# Fitting a minibinder to a Brassicaceae DUF4219 protein

A site that mixes hydrocarbon with charge poses a chemical problem: a binder gains by shielding nonpolar side chains from water, but pays for any charge it buries without a partner. The target here, a DUF4219 domain-containing protein from Brassicaceae, presents such a site, with leucine, isoleucine and phenylalanine lying near arginines and acidic residues.

The target sequence, which may be one domain of the protein: MNPAFGLTTAFSNVDSIPMLNGSNFSEWKEHLLLVLALMDLDISILEERPDAVKYVDETKHWDRSNRISMLIMQIRIPPQFRGIIPEDVRTAKEYLAAVEKCYAKNEVSEVGKVTGEFCATKKPNESVREYIMRKMSVAAKLKKLGMHIPDHLVADMLLDSLPSEYDQLRKTCSLLQENWSTHELISHCVQEEDRFKREKKERDRASRKVISGTKRKNLED

The starting binder, 91 residues long: MSRARRRRYRRRVPWLYRMLAEHGDEYDDDELMLAWQVMSQQLGLSPEDLLEYIKLAIEDEEESEEESEEREGLVRGLKKLYEFIKRKMEQ

Folding the sequences together gives this model.
């Protein structure tokens, strides 16, 4: 019942669309079109908008199909890649075409591999510095392949992509009213990583003291 | 929430802002639910933080000296989304 954590019951099939990545555009599109067809909302992709004066009811249906289709596509596209799509796109057909242009060619090629690397999350044993540097390197590769992501968007995406351990850092960034450069982002993320690693070591030391105290008690018996 | 952070957020959902400006008044509850999902997902905000953001975004648009149908439509669309989210959180 909380839509921030999932889709409504009316649109439960939307979750069956895989999240778009650099290697699955064909699968993503196939599932998207199936889901829209099952909901009777694919008309805006299949046909042109009717004459609004002559076909009022048909145009209302088309317009609703168009709005919902565009919303569903955005739900199943990672935030990192939405900035590639032109801001003036107004129809679901145009939006799908823009996504196709960016992701369809070479889904098993260099572009597909590099895009998949950009979508990859931070690994547990990867330092935050290594993660950020890897993402910056992949963004540079995407630029060479014609998929430019603006620098400010890269920084925003990096901050928001970090695990929940960085929630305090995200809030601090918002409170300070800062537009961090990627260098500033790295510095702050490294400091935060050091902080919670120190806190983990203190918890582990405290846990070993509890275990040691239990052993001492047992030995005295 | 800073004005700089709000400007970054707006740039991350430019298409949604355009749709709200042009069609937000026409959105039914299903569309508002999906719009909420898009904005929440794209901005990574809890419902409470999203309400704060939307409230401030409305104020930013109302403070603008530039008058346009697009701006007025955006304010109406954002207000409708704000009230929808607030209502759902109170249920």
């Amino acid at each position: 019942m909380n839509p921030a954590f999932g889709l409504t019951t009316a649109f439960s099939n939307v979750d069956s669309i895989p999240m778009l990545n650099g290697s699955n555009f064909s699968e993503w599109k196939e599932h998207l079109l199936l889901v829209l067809a099952l909901m009777d909302l694919d008309i805006s992709i299949l046909e042109e908008r009717p004459d609004a004066v002559k076909y009022v009811d048909e145009t209302k249906h088309w317009d609703r199909s168009n709005r919902i289709s565009m919303l569903i596509m955005q739900i199943r596209i990672p935030p990192q890649f939405r900035g590639i799509i032109p801001e003036d796109v107004r129809t679901a057909k145009e939006y799908l075409a823009a996504v196709e242009k960016c992701y369809a060619k070479n889904e098993v090629s260099e572009v597909g591999k590099v895009t998949g690397e950009f979508c990859a999350t931070k690994k547990p044993n990867e330092s935050v510095r290594e993660y950020i540097m890897r993402k910056m390197s992949v963004a540079a590769k995407l630029k060479k392949l014609g998929m430019h992501i603006p620098d400010h968007l890269v920084a925003d995406m990096l901050l928001d992509s970090l695990p929940s351990e960085y929630d305090q850092l995200r809030k601090t960034c918002s409170l300070l009213q800062e537009n961090w450069s990627t260098h500033e982002l790295i510095s702050h993320c490294v400091q935060e990583e050091d902080r919670f690693k120190r806190e983990k070591k203190e918890r582990d030391r405290a846990s070993r003291k509890v275990i040691s105290g239990t052993k001492r008690k047992n030995l005295e018996d | 929430m800073s004005r700089a952070r709000r400007r970054r957020y707006r740039r991350r959902v430019p298409w949604l802002y355009r749709m709200l400006a042009e069609h937000g008044d026409e959105y039914d509850d299903d569309e508002l639910m999906l719009a909420w999902q898009v904005m929440s997902q794209q901005l990574g905000l809890s419902p409470e933080d999203l309400l704060e953001y939307i409230k401030l975004a409305i104020e930013d648009e109302e403070e603008s000296e530039e008058e346009s149908e697009e701006r007025e439509g955006l304010v109406r669309g954002l207000k409708k989304l704000y009230e929808f989210i607030k209502r759902k959180m109170e249920q």

Every structure and outcome below comes from a model's prediction, and none from an experiment. Each mutant is built from and compared with the working design, meaning the best binder so far. Swaps always refer to the binder.

## 1. R12V and Q41E

Introduced into the starting binder, R12V and Q41E are predicted to impair binding severely. In the binder's first helix, R12 forms a salt bridge with target D160, which valine cannot replace. In the third helix, Q41 rests against target I75 and hydrogen-bonds to its backbone, whereas glutamate only grazes it. Binder R11 also leaves target H152.

Glutamate lacks glutamine's amide hydrogens, which probably explains the missing hydrogen bond. Either swap could cause the decline, and neither is kept.

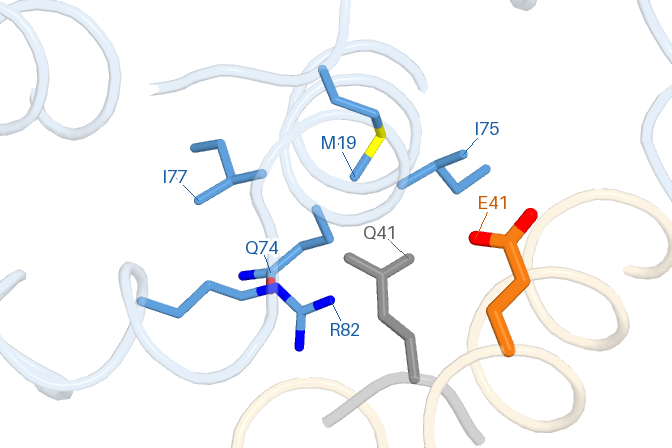
Q41E beside target Q74, I75 and I77, with the old side chain in gray, the new one in orange and target residues in blue. Here and below, any dashes link polar atoms that lie close in one sampled model; a bond that most other predictions lack is treated as absent in the text.

## 2. R7A and V38E

After R7A and V38E, the computed affinity is lower. Alanine removes only a marginal contact between the first helix and target N179. V38, in the third helix, nestles against target L71, Q74 and I75. Glutamate retains only I75 of these, while forming a salt bridge with target R82. Elsewhere, binder Q37 gains a hydrogen bond to target D15, and binder P14 leaves target E87.

The new polar contacts probably fail to repay the cost of placing a charge against a nonpolar surface. Both swaps are dropped.

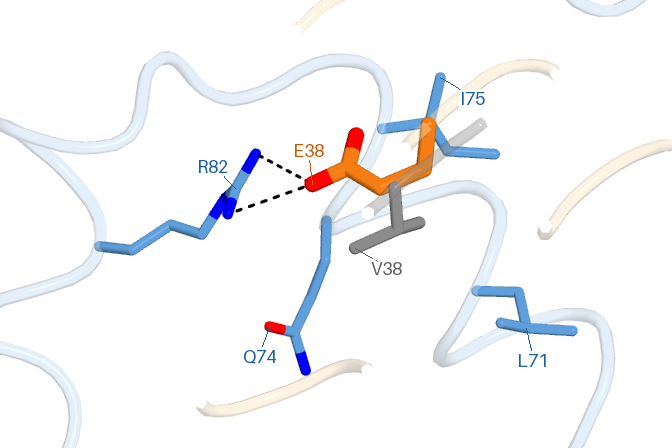
V38E among target L71, Q74, I75 and R82.

## 3. R8K and M33V

With R8K and M33V, the modelled association with the target seems to hold. Lysine preserves the first helix's salt bridge to target D156, though without arginine's close packing. In the third helix, valine meets target L7, where M33 has no stable partner. Binder W15 trades target Q74 for R82, I85 and the backbone of P86. These gains and losses may cancel, and the working design is unchanged.

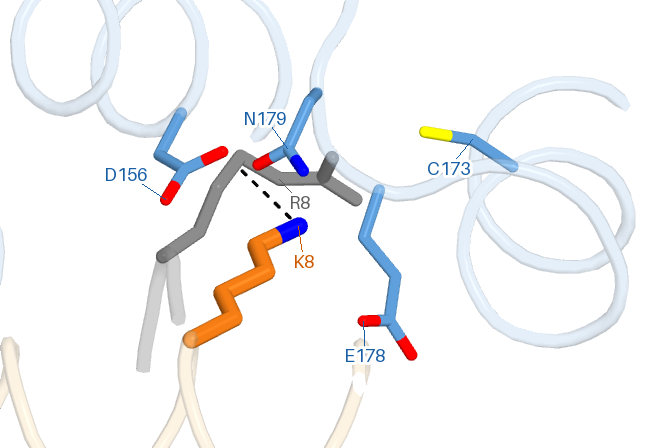
R8K near target D156, C173, E178 and N179.

## 4. R5E and W15M

Swapped into the working design, R5E and W15M boost predicted binding. Glutamate in the first helix settles against target S174, which R5 only brushes. In the second helix, methionine keeps tryptophan's contacts with target M70 and Q74 and adds Y95.

A slim, flexible chain may fit here more easily than a rigid indole, although neither swap is tested alone. Both are carried forward.

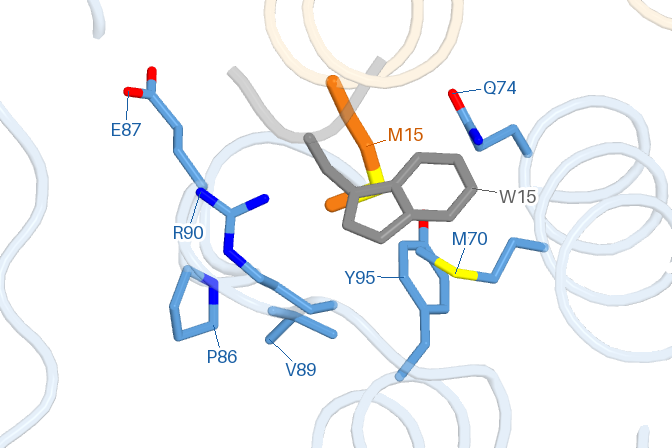
W15M beside target M70, Q74 and Y95.

## 5. P14L and E31D

After P14L and E31D, the predicted affinity is much lower. In the working design, P14 of the second helix lies against target E87, while E31 of the third pairs with target R67 and touches I68. The mutant cannot be placed reliably on the target, so its contacts are unknown.

Aspartate may be too short to maintain the salt bridge, or replacing proline may alter the local backbone. Neither swap is kept.

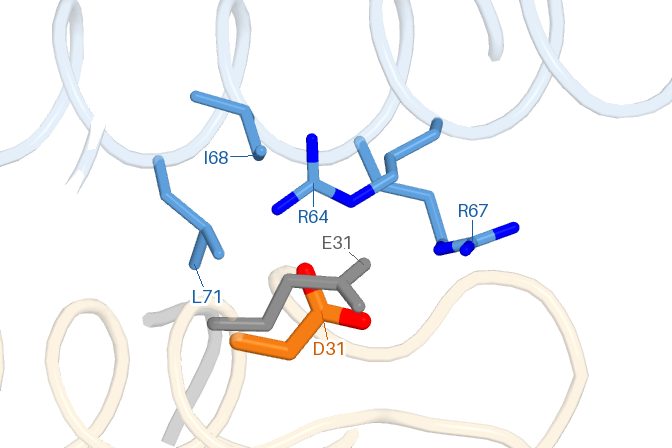
E31D laid onto the earlier design's pose, near target R64, R67 and I68.

## 6. D28N and Q42K

With D28N and Q42K, the modelled association seems to deteriorate sharply. D28, in the loop before the third helix, forms a salt bridge with target R64. Neutral asparagine scarcely reaches that arginine, and binder D30 loses its bridge to it too. Q42, in the third helix, gives up its hydrogen bond and packing with target R82. Lysine bonds to the backbone of target I77 instead and stays against P79.

Stripping target R64 of its acidic partners is a plausible cause, but the lysine may also contribute. Both swaps are discarded.

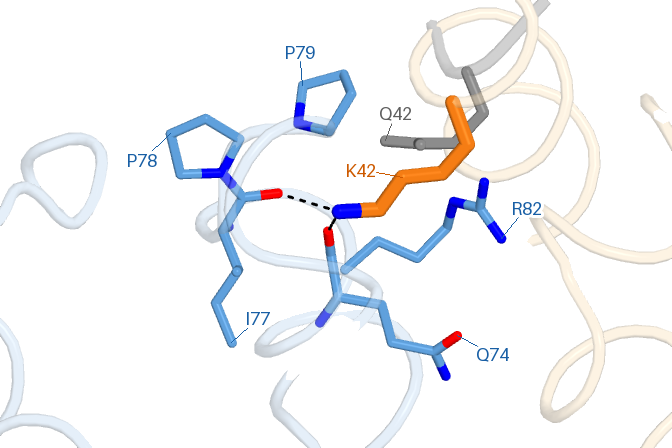
Q42K near target I77, P79 and R82.

## 7. E5L and R18Y

Placed in the working design, E5L and R18Y do not appreciably alter predicted binding. Leucine lets go of target S174. R18, in the second helix, hydrogen-bonds to the backbone of target E87 and V89 but lies against the like-charged R90. Tyrosine exchanges those bonds for one to target R90. Binder E22 loses its salt bridge to that arginine, and binder Q42 its packing against target R82.

Relief of charge repulsion may offset these losses. The working design stays as it is.

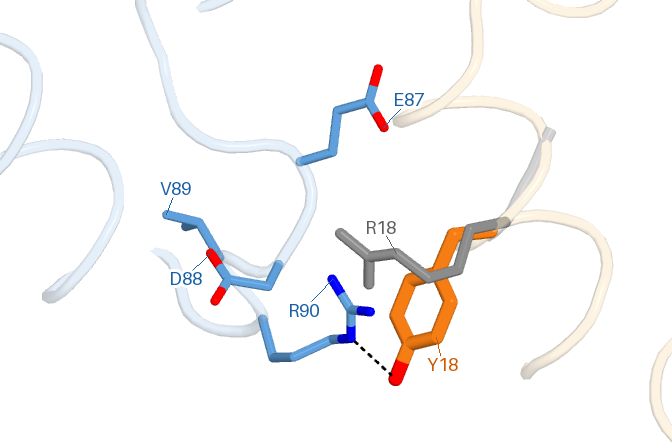
R18Y beside target E87, V89 and R90.

## 8. R18N and L34Y

After R18N and L34Y, the computed affinity is about the same. Asparagine retains none of R18's contacts. L34, in the third helix, lies among target F11, I68, L71, I72 and I75, and tyrosine covers the same patch with V14 in place of F11. Binder R11 loses a salt bridge to target D156, and binder D30 leaves target F11.

Position 18 again appears tolerant, and an aromatic ring seems an adequate nonpolar substitute at 34. Neither swap is adopted.

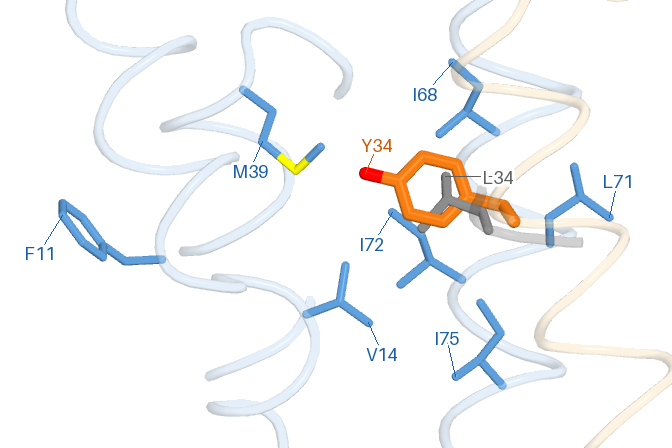
L34Y among target F11, V14, I68, L71, I72 and I75.

## 9. E5Q and M19W

With E5Q and M19W, the modelled association seems to weaken greatly. Glutamine loosens the contact with target S174. M19, in the second helix, fits against target M70 and L71. Tryptophan keeps L71 but moves onto target R67, hydrogen-bonding to its backbone. Meanwhile binder M15 loses target M70, and binder Y27 loses target R67.

Since mutant 7 tolerates a swap at position 5, crowding by the bulky indole is the likelier cause. Both swaps are dropped.

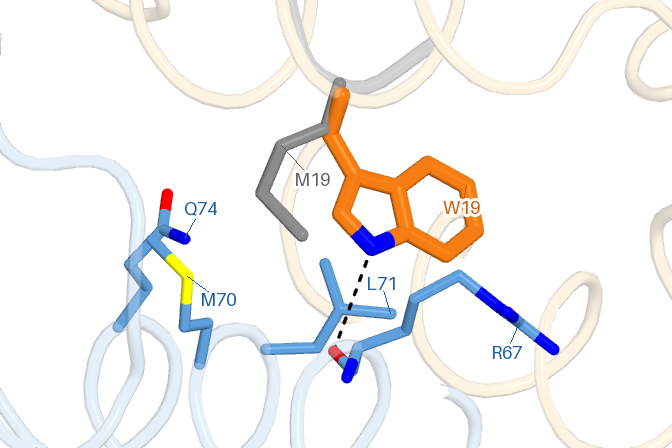
M19W beside target R67, M70 and L71.

## 10. M15I and Y27L

Swapped into the working design, M15I and Y27L strengthen predicted binding. Isoleucine keeps target Y95 but gives up M70 and Q74. Leucine, in the loop after the second helix, leans on target R67 as tyrosine does. Binder R11 loses target H152 and D156, and binder M19 loses target M70.

These contacts do not explain the gain, nor can it be assigned to one swap. Both join the working design.

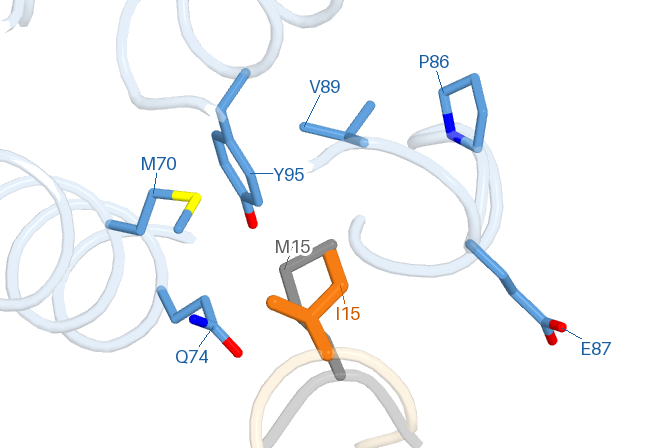
M15I near target M70, Q74 and Y95.

## 11. E31K

After E31K, the predicted affinity is far lower. Glutamate pairs with target R67 and touches I68, but the lysine mutant has no dependable bound structure. Reversing the charge probably turns attraction to the arginine into repulsion.

This single swap shows that position 31 matters, and mutant 5 suggests that length may count as well as charge. E31 stays.

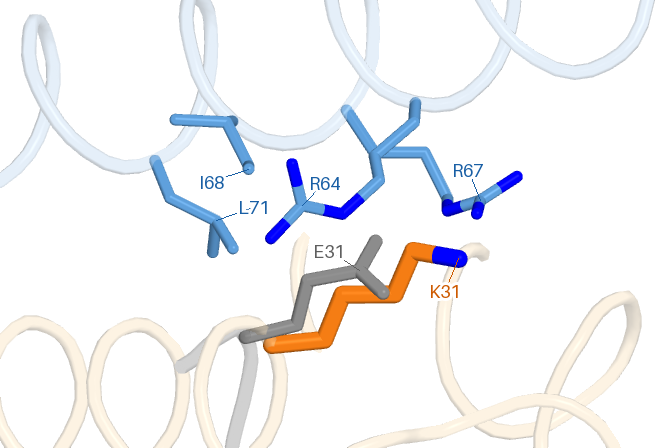
E31K laid onto the earlier design's pose, near target R64, R67 and I68.

## 12. Q37M and V38Y

With Q37M and V38Y, the modelled association seems to deteriorate severely. In the third helix, methionine keeps Q37's contact with target I75 and adds F11. Tyrosine loses valine's contact with target L71, retains I75, hydrogen-bonds to Q74 and reaches R82. Binder I15 gains target M70 and Q74.

The added contacts give little sign of so large a decline. Both replacements of V38 lose target L71, however, which hints that a compact nonpolar residue fits best. Neither swap is kept.

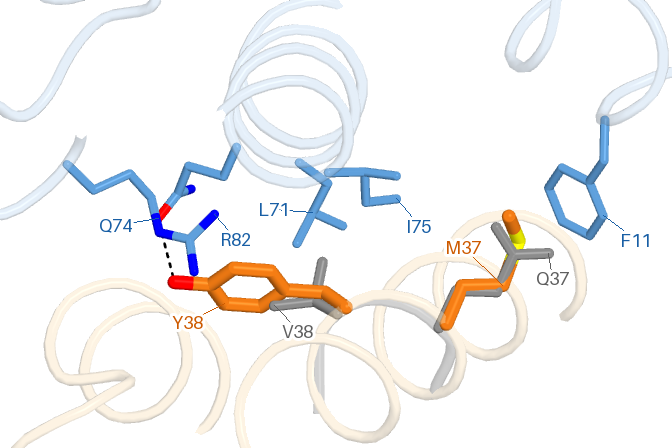
V38Y and Q37M near target F11, L71, Q74, I75 and R82, with the old binder laid onto the new pose.

## 13. D30L

Introduced into the working design, D30L boosts predicted binding. Aspartate, early in the third helix, touches target F11 and forms a salt bridge with R64. Leucine replaces these with nonpolar contacts to target L7 and I68.

Burying hydrocarbon here is probably worth more than the bridge, especially as binder D28 still pairs with target R64. The gain belongs to this swap alone, and it is carried forward.

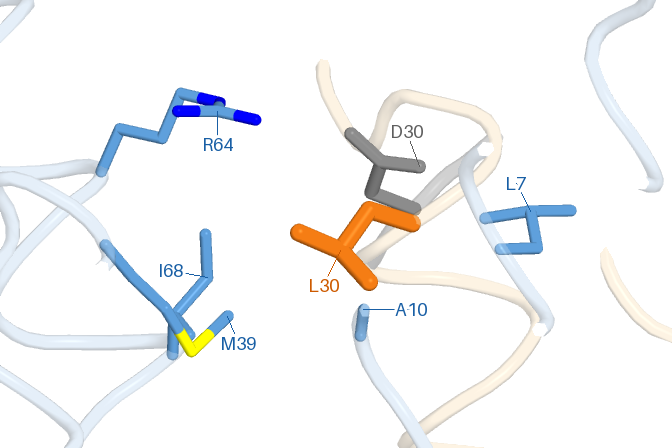
D30L near target L7, R64 and I68, with the old binder laid onto the new pose.

## 14. A4V and K88R

After A4V and K88R, the computed affinity is essentially unchanged. Valine in the first helix reaches target Q177, where alanine has no lasting contact. In the fifth helix, arginine skims target L7 just as lysine does. Both positions appear peripheral, and neither swap is adopted.

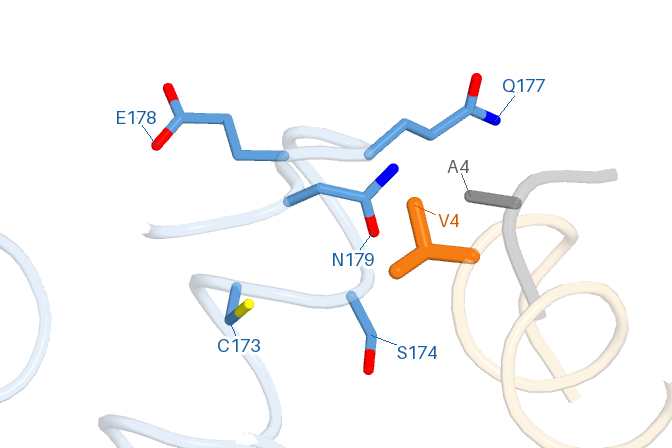
A4V near target S174, Q177 and E178.

## 15. L30F and L34K

With L30F and L34K, the modelled association seems to worsen sharply. Phenylalanine keeps target I68 but trades L7 for M39. Lysine keeps target L71 and I75 while losing I68 and I72. The binder shifts on the target, and its R12 moves away from target R82.

A charge in the nonpolar patch is the likely problem, given that tyrosine is tolerated at 34, though the larger ring at 30 may contribute. Both swaps are discarded.

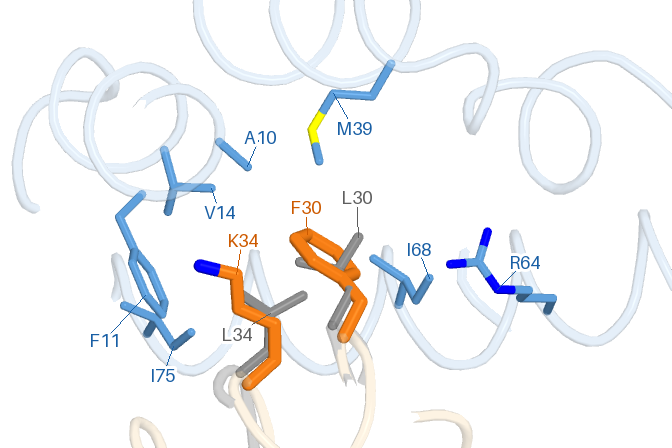
L34K and L30F among target F11, M39, I68 and I75.

## What the target wants from a binder

The best design is mutant 13, which differs from the start by R5E, W15I, Y27L and D30L. It is predicted to bind far better than the start, and its interface is modelled with confidence.

Its sequence: MSRAERRRYRRRVPILYRMLAEHGDELDDLELMLAWQVMSQQLGLSPEDLLEYIKLAIEDEEESEEESEEREGLVRGLKKLYEFIKRKMEQ

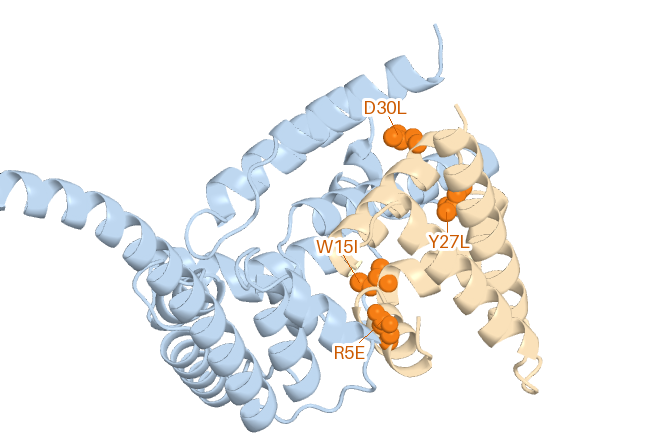
The final complex, with the target in pale blue, the binder in pale orange and side chains that differ from the start as orange spheres.

The predictions favor a nonpolar face on the binder's third helix, where L30, L34 and V38 together cover target L7, I68, L71, I72 and I75. Leucine outperforms aspartate at 30, position 34 accommodates leucine or tyrosine, and 38 seems to need something small. Binder Q41 and Q42 extend this face with hydrogen bonds to the target backbone and target R82.

The predictions also favor matched charges around that face. Binder E31 opposite target R67 has the clearest support. Binder D28 with target R64, and binder R12 with target D160, also appear useful, on the evidence of paired swaps. Moderately sized nonpolar residues suit binder positions 15, 19 and 27, while 4, 18 and 88 seem permissive.

The changes expected to weaken binding are a positive or possibly a shortened side chain at binder position 31, charge at 34 or 38, and large rings at 19 or 38. Of these, only the reversal at 31 is tested alone.